# A minibinder for a CapF C-terminal domain-containing protein

A glutamate near the end of the target chain marks this site, offering a binder both a backbone to pair with and a charged side chain. The target is a capsular polysaccharide assembling protein CapF C-terminal domain-containing protein from the Microgenomates group, possibly a single domain of it. All structures and outcomes here were computed by structure prediction, and binding was never measured.

Target sequence: MKPALLNPTYIRRDKRGDFFEMLNGSNWENLSYGKMKKGAVIGNHYHKKTYVFFFILSGSATVVTLNVKTSAGDSFTLSDNEGIWFEPYVTHAVVFKKESMFLMGKSIAYDKDNPDTYEYMVVEGK

Starting minibinder, 86 residues: QVYIPLPKDALLVTIETDDDGDFDVIDIIYDDKKLAKKRFKQYRKEVKKLNKNKKSPYKQLSIGVPFKNRNGLYQFLIFNQRKKKK

This is the structural model for those sequences.
């Protein structure tokens, strides 16, 4: 199954500001957010059990995916309020085109002794 | 402007640029798996060479491994990961 592009499930804009619902009805056990500098690269790994969703809250990044079992892959550019799902066995790298803020959710809680994370390089360069 | 020689034997090459005209991504597509892998290895060596060369017009390049895309073609990308200051 290929990664799917995601948009907010609900948006409200009024005089107070903006509200974005990024996921509704999904099960997840880990939520993280971060800020990345222009040119940062994260990922280069896959999971055997964990589903990951990843959203650009502001900024832009190119995402490269590769299913380690089939070699099927794709590339996507994400901008403000756009996201993507990563299924198990899909290694991925995120190459940030701008200073960006992102939100990441995972279906399985982080376990430092068994993090379900397997290195597999898709974008080379440091 | 792009100072990396573009492959003449690719089925398709596309270039995304930033607002200053500097490339962000070079997307290289072949209809042959073996040729894509061969050219990827060639560009991987060139990227490594440019990244070590202080005289290079690029601060930091990166390269993605080939994958079979949704059209059944073989694709890899070169990123202008970190750009030199103006």
């Amino acid at each position: 199954m290929k990664p799917a592009l995601l948009n907010p499930t609900y948006i409200r804009r009024d005089k107070r500001g903006d509200f974005f619902e990024m996921l509704n009805g999904s099960n997840w056990e880990n939520l993280s957010y971060g800020k990345m500098k222009k040119g940062a690269v994260i990922g280069n790994h896959y999971h055997k059990k964990t589903y990951v969703f990843f959203f650009i809250l502001s900024g832009s990044a190119t995402v490269v995916t590769l299913n380690v079992k089939t070699s099927a892959g794709d590339s996507f550019t994400l901008s403000d309020n756009e996201g993507i799902w990563f299924e198990p066995y899909v290694t991925h790298a995120v190459v940030f085109k701008k200073e960006s803020m992102f939100l990441m959710g995972k279906s399985i809680a982080y376990d430092k002794d068994n993090p379900d994370t397997y290195e597999y390089m898709v974008v080379e360069g440091k | 402007q792009v100072y990396i020689p573009l492959p003449k034997d690719a089925l398709l090459v596309t270039i995304e640029t930033d607002d200053d005209g500097d490339f962000d991504v070079i997307d290289i597509i072949y209809d042959d798996k073996k040729l894509a892998k061969k050219r990827f290895k060639q560009y991987r060596k060139e990227v490594k060479k440019l990244n070590k060369n202080k005289k290079s017009p690029y601060k930091q390049l990166s390269i993605g491994v080939p994958f079979k895309n949704r059209n059944g073609l073989y694709q890899f990308l070169i990123f202008n990961q970190r750009k030199k200051k103006k």

At the start, binder Ile63 and Val65 formed backbone hydrogen bonds with target Glu124 and Val122, while binder Arg44 made a salt bridge to that same glutamate. Each mutant was compared with the parent sequence, meaning the best design up to that point. All substitutions were in the binder.

## 1. F79G

Phe79, in the binder's fifth strand, rested on target Thr62, Val64, Val95 and Val123. Replacing it with glycine was predicted to impair binding severely, and the mutant could not be placed with confidence. Losing the ring probably left this largely nonpolar patch uncovered.

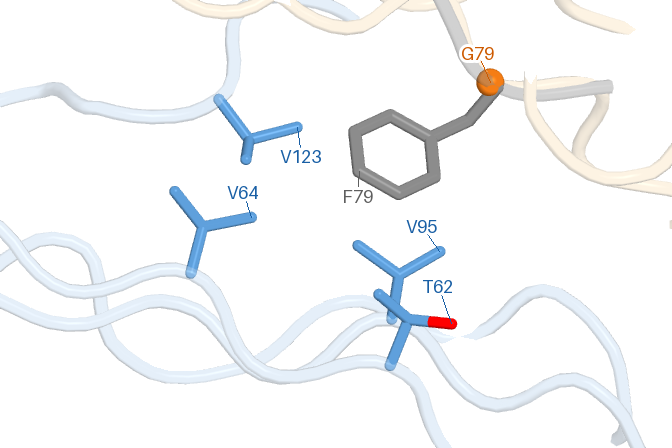
F79G laid onto the parent's pose beside target Thr62, Val64, Val95 and Val123, with the old side chain gray, the new residue orange and the target blue. Only one of the repeated predictions is pictured each time, with dashes for its possible hydrogen bonds; a bond that most other predictions lack is treated as absent in the text.

## 2. S62N

Binder Ser62, in the third strand, only grazed target Val123, Glu124 and Gly125. The asparagine mutant was far inferior by the score. Asn62 lay against Glu124 and Gly125 and hydrogen-bonded to the Glu124 backbone, but binder Gln81 and Arg82 lost their bonds to the backbone of target Gly39 and Lys126. A polar amide may have suited these valine-rich surroundings poorly.

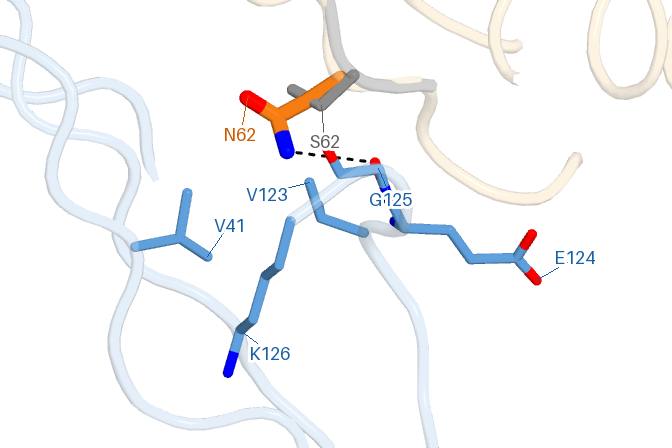
S62N with target Val41, Val123, Glu124 and Gly125.

## 3. G64V

Gly64, further along the same binder strand, made faint contact with target Val122 and Val123. Valine here left predicted binding about the same. It reached target Val64, but binder Phe67 lost contact with that residue and Phe79 with target Val123. The branched side chain seems to have displaced about as much packing as it added.

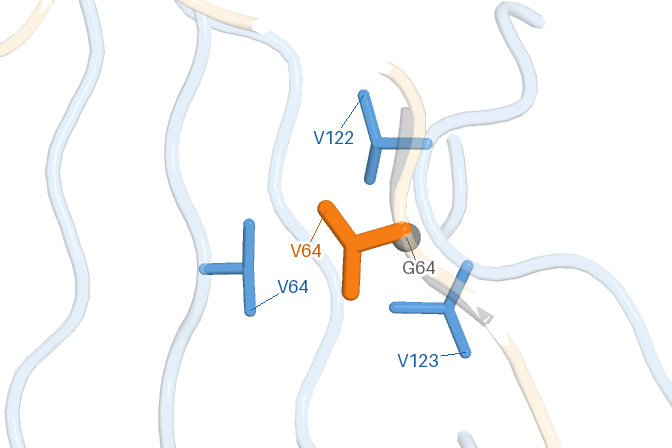
G64V with target Val64, Val122 and Val123.

## 4. G64A

The same glycine, just within reach of target Val122 and Val123, was changed to alanine. This was predicted to improve binding, and the mutant became the parent sequence. Ala64 touched target Val64 while both phenylalanines kept their contacts. Binder Ile63 also settled against target Glu124, and Leu77 against target Ser75, although Arg82 lost its backbone bond. A methyl group was apparently enough to fill a gap without crowding its neighbours.

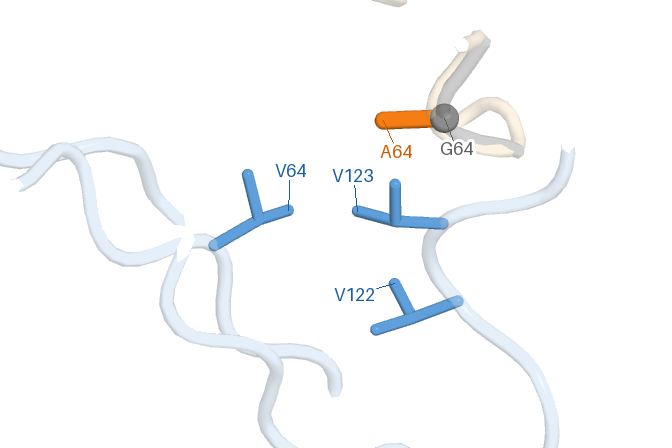
G64A with target Val64, Val122 and Val123.

## 5. N51D

Asn51, in the binder's first helix, hydrogen-bonded to the backbone of target Gly125. With aspartate the score was essentially unchanged, and the parent was kept. Asp51 had no lasting target contact, which suggests that the original bond contributed little.

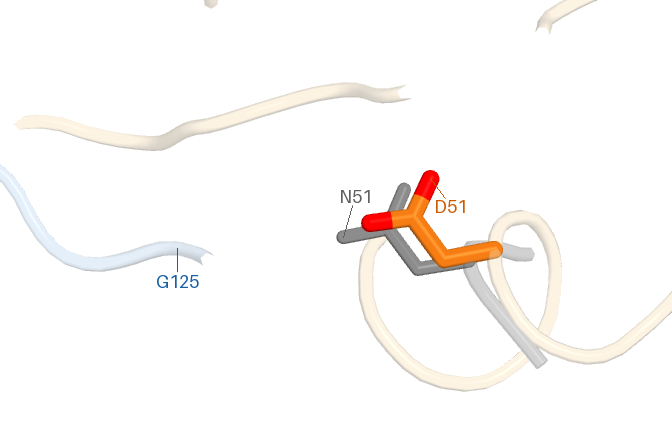
N51D with target Gly125.

## 6. L61Y

Leu61, in the binder's third strand, brushed target Gly125. Tyrosine was predicted to impair binding greatly. It touched Gly125 just as lightly, while binder Gln81 came away from target Val41 and Arg82 from target Gly39. Its own target contacts did not explain the drop; the larger ring may have disturbed packing within the binder.

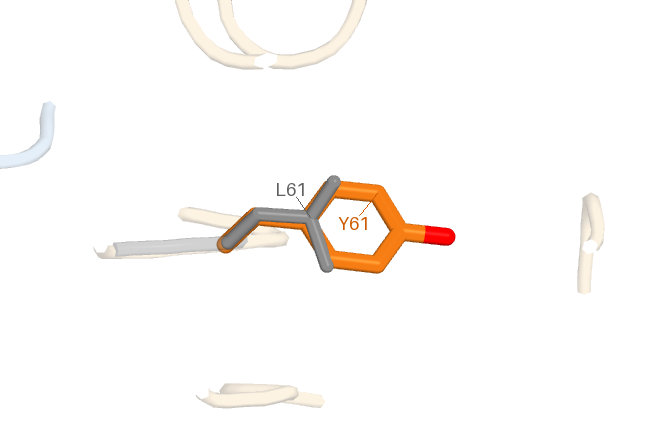
L61Y, with no target residue close enough to be drawn.

## 7. S62R

Arginine replaced binder Ser62 and its light contacts with target Val123 to Gly125. By the score, the mutant was inferior. Arg62 hydrogen-bonded to the backbone of target Gly39 and lay across Val41, Val123 and Gly125, while binder Gln81 and Arg82 lost their packing on Val41 and Gly39. Placing a charge among valines probably cost more than the new contacts returned.

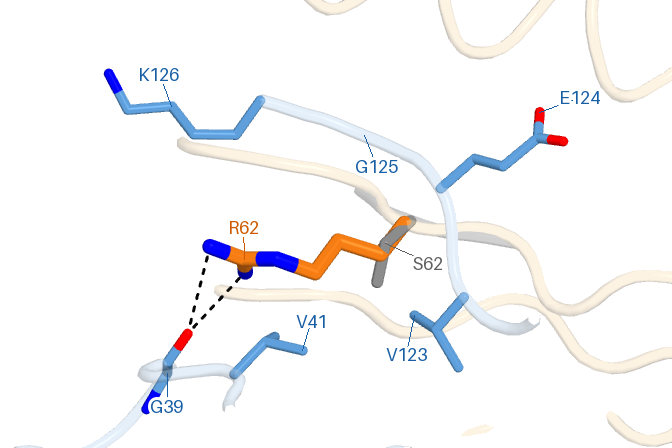
S62R with target Gly39, Val41, Val123 and Gly125.

## 8. E16Y

Glu16, in the binder's first strand, formed a salt bridge with target Lys97. The tyrosine substitution was predicted to impair binding. Tyr16 found no steady partner, binder Asp24 stopped packing on Lys97, and binder Lys83 moved near the like charge of target Lys38. This lysine-rich edge appeared to prefer an acid.

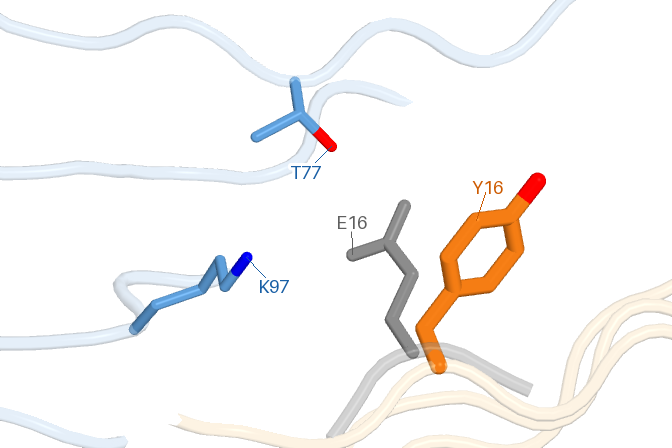
E16Y with target Thr77 and Lys97.

## 9. A64L

Binder Ala64, which sat against target Val64, was changed to leucine. The result was far inferior by the score, with no reliable placement on the target. Since valine had already displaced neighbouring contacts, leucine was probably too large for the space.

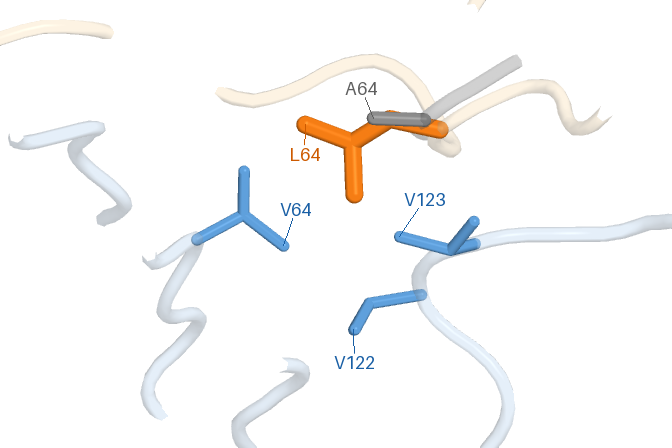
A64L with target Val64, Val122 and Val123.

## 10. S62K

Lysine was substituted for binder Ser62, on the fringe of target Val123, Glu124 and Gly125. Predicted binding fell sharply. Like arginine, Lys62 bonded to the target Gly39 backbone and covered Val41, Val123 and Gly125 as binder Gln81 and Arg82 lost packing. Binder Asp24 also lost its salt bridge to target Lys97. Again, a charge seemed ill suited to this nonpolar spot.

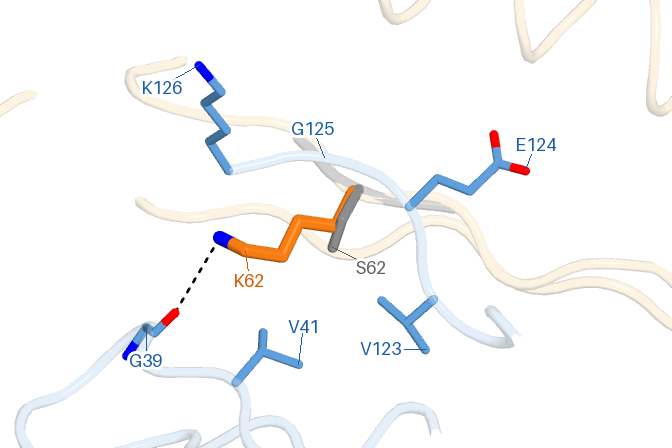
S62K with target Gly39, Val41, Val123 and Gly125.

## 11. Q81M

Gln81, in the binder's fifth strand, touched target Gly39 and Val41 and hydrogen-bonded to the Gly39 backbone. Methionine proved inferior by the score. It kept the packing and added target Val95, but could not make the hydrogen bond, and binder Lys83 approached target Lys38. Extra nonpolar contact apparently did not make up for these changes.

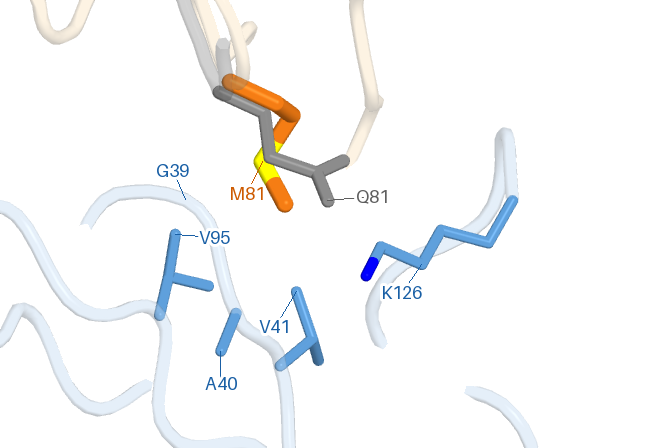
Q81M with target Gly39, Val41 and Val95.

## 12. N69S

Asn69, in the binder's fourth strand, had only marginal contact with target Gly73. Serine was predicted to impair binding. It made the same marginal contact and nothing else shifted, so the contacts offered no explanation.

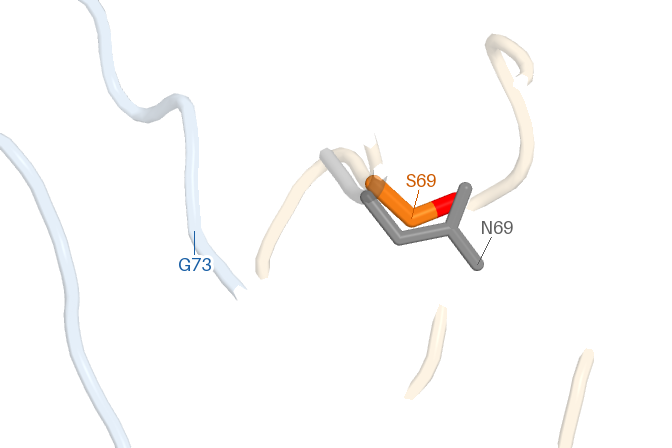
N69S with target Gly73.

## 13. L77Y

Leu77, in the binder's fifth strand, leaned on target Ser75. Changing it to tyrosine gave a large loss in predicted binding. The complex had no dependable arrangement, perhaps because the long, rigid ring could not fit where leucine had.

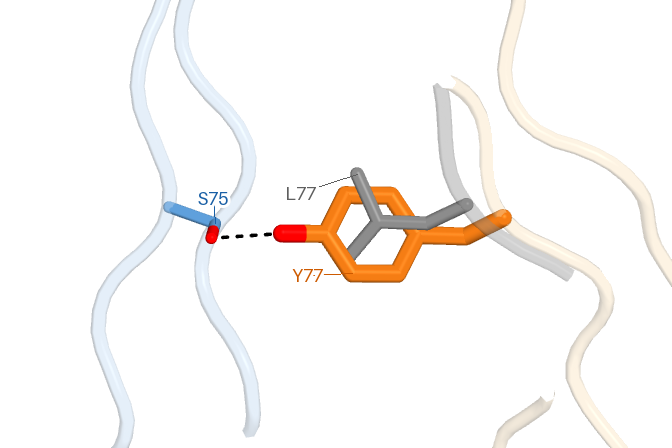
L77Y with target Ser75.

## 14. R70K

Arg70, in a binder loop, was salt-bridged to target Asp74. The lysine mutant scored about level with the parent, which was retained. Lys70 only skimmed target Gly73 and Asp74, so a close ion pair seemed dispensable here, at least with the positive charge preserved.

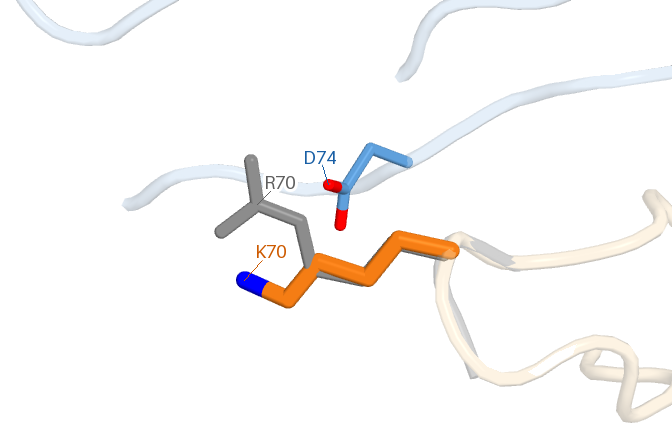
R70K with target Asp74.

## 15. S62L

Binder Ser62, with its loose hold on target Val123 to Gly125, was changed to leucine. This mutant was superior by the score and became the parent sequence, now carrying G64A+S62L. Leu62 packed against target Val41, Val95, Val123 and Gly125. Elsewhere, binder Asp18, Asp20 and Asp22 gained salt bridges to target Lys38, while Asp24 left target Lys97 and Phe79 left target Val64. Leucine probably succeeded by covering the valines without bringing in the polar group of asparagine, arginine or lysine.

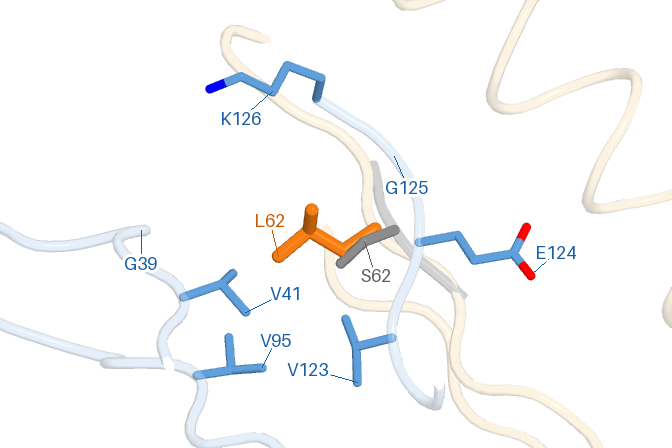
S62L with target Val41, Val95, Val123 and Gly125.

## 16. F67I

Phe67, in the binder's fourth strand, spanned target Val64, Gly73 and Asp74. Isoleucine was predicted to impair binding. It still met Gly73 and Asp74 but no longer touched Val64, suggesting that the ring's reach was needed to cover that valine.

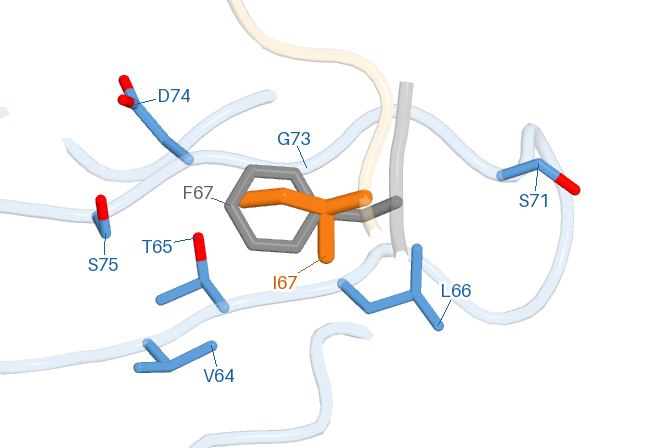
F67I with target Val64, Gly73 and Asp74.

## 17. K48R

Lys48, in the binder's first helix, had no persistent target contact. Arginine made no appreciable difference to the score and was not carried forward. Arg48 did form a salt bridge with target Glu124, but binder Arg44 already paired with that glutamate, so another partner may have been redundant.

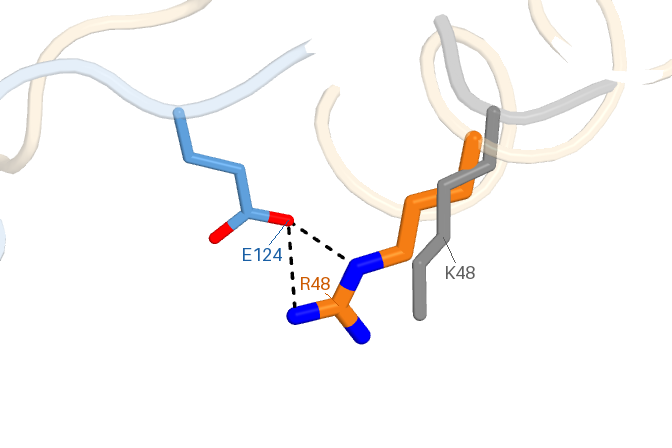
K48R with target Glu124.

## 18. I4L

Ile4, in a loop near the binder's N terminus, made no steady contact with the target. Leucine was neutral by the score, and the parent stayed. The new side chain also lay off the interface, where so conservative a substitution would be expected to matter little.

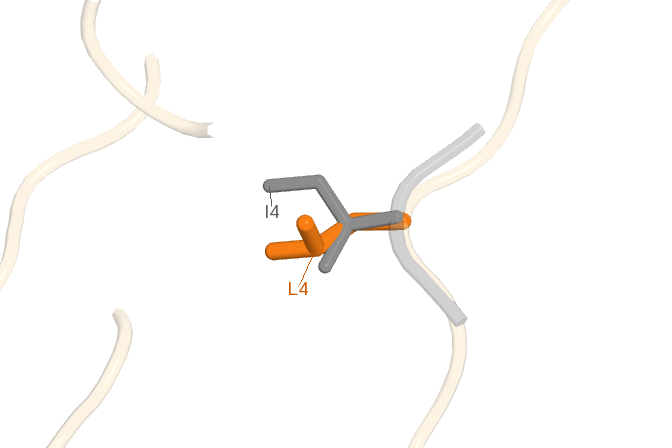
I4L, with no target residue near enough to be shown.

## 19. A64G

Binder Ala64, in contact with target Val64, was returned to glycine, this time with Leu62 present. The reversal was predicted to impair binding strongly. Gly64 merely grazed target Val122 and Val123. Binder Phe79 picked up target Val64 and Val123, and Gln81 bonded to the target Gly39 backbone, but Asp20, Asp22 and Phe23 all lost target Lys38. The methyl group probably helped to set the binder's position as well as filling a gap.

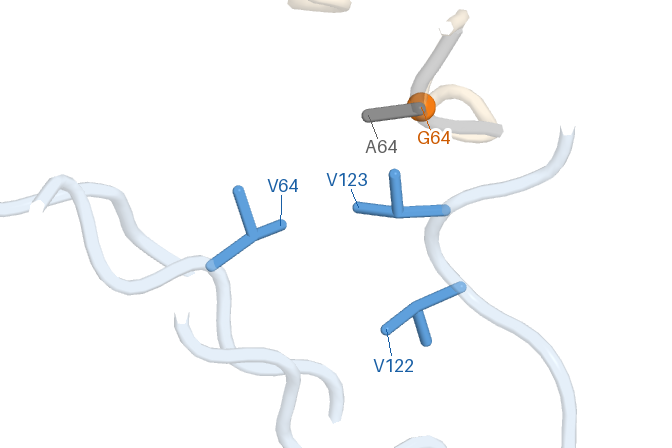
A64G with target Val64, Val122 and Val123.

## The final design

The best design overall carried G64A+S62L. It was far superior to the starting design by the score, and its interface was predicted with confidence.

Final sequence: QVYIPLPKDALLVTIETDDDGDFDVIDIIYDDKKLAKKRFKQYRKEVKKLNKNKKSPYKQLLIAVPFKNRNGLYQFLIFNQRKKKK

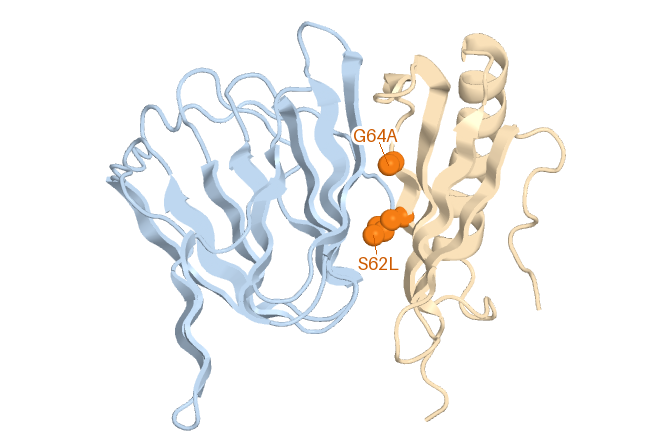
The final complex, with the target pale blue, the binder pale orange and the side chains that differ from the start as orange spheres.

## What this target wants from a binder

The predictions favor a binder that pairs its backbone with target Val122, Glu124 and Gly73, here through residues 65, 63 and 68, and covers the nearby valines with closely fitted nonpolar side chains. Binder position 62 did best with leucine against target Val41, Val95 and Val123. Position 64 did best with alanine against target Val64: glycine seemed too small, valine offered no gain over glycine, and leucine seemed too large. Phenylalanine was preferred to the smaller residues tried at binder positions 67 and 79.

Around this core, the predictions favor acids facing the target's lysines, with binder Glu16 at Lys97 and the aspartate-rich loop at Lys38, although those aspartates were never substituted. Glutamine was preferred to methionine at binder position 81, and asparagine to serine at 69. Losing the salt bridge to target Asp74, or adding another to Glu124, changed little.

The predictions argue against an amide or a positive charge at binder position 62, and against tyrosine in place of binder Leu61 or Leu77. An added hydrogen bond or salt bridge did not by itself improve predicted binding; the gains came from nonpolar side chains of suitable size.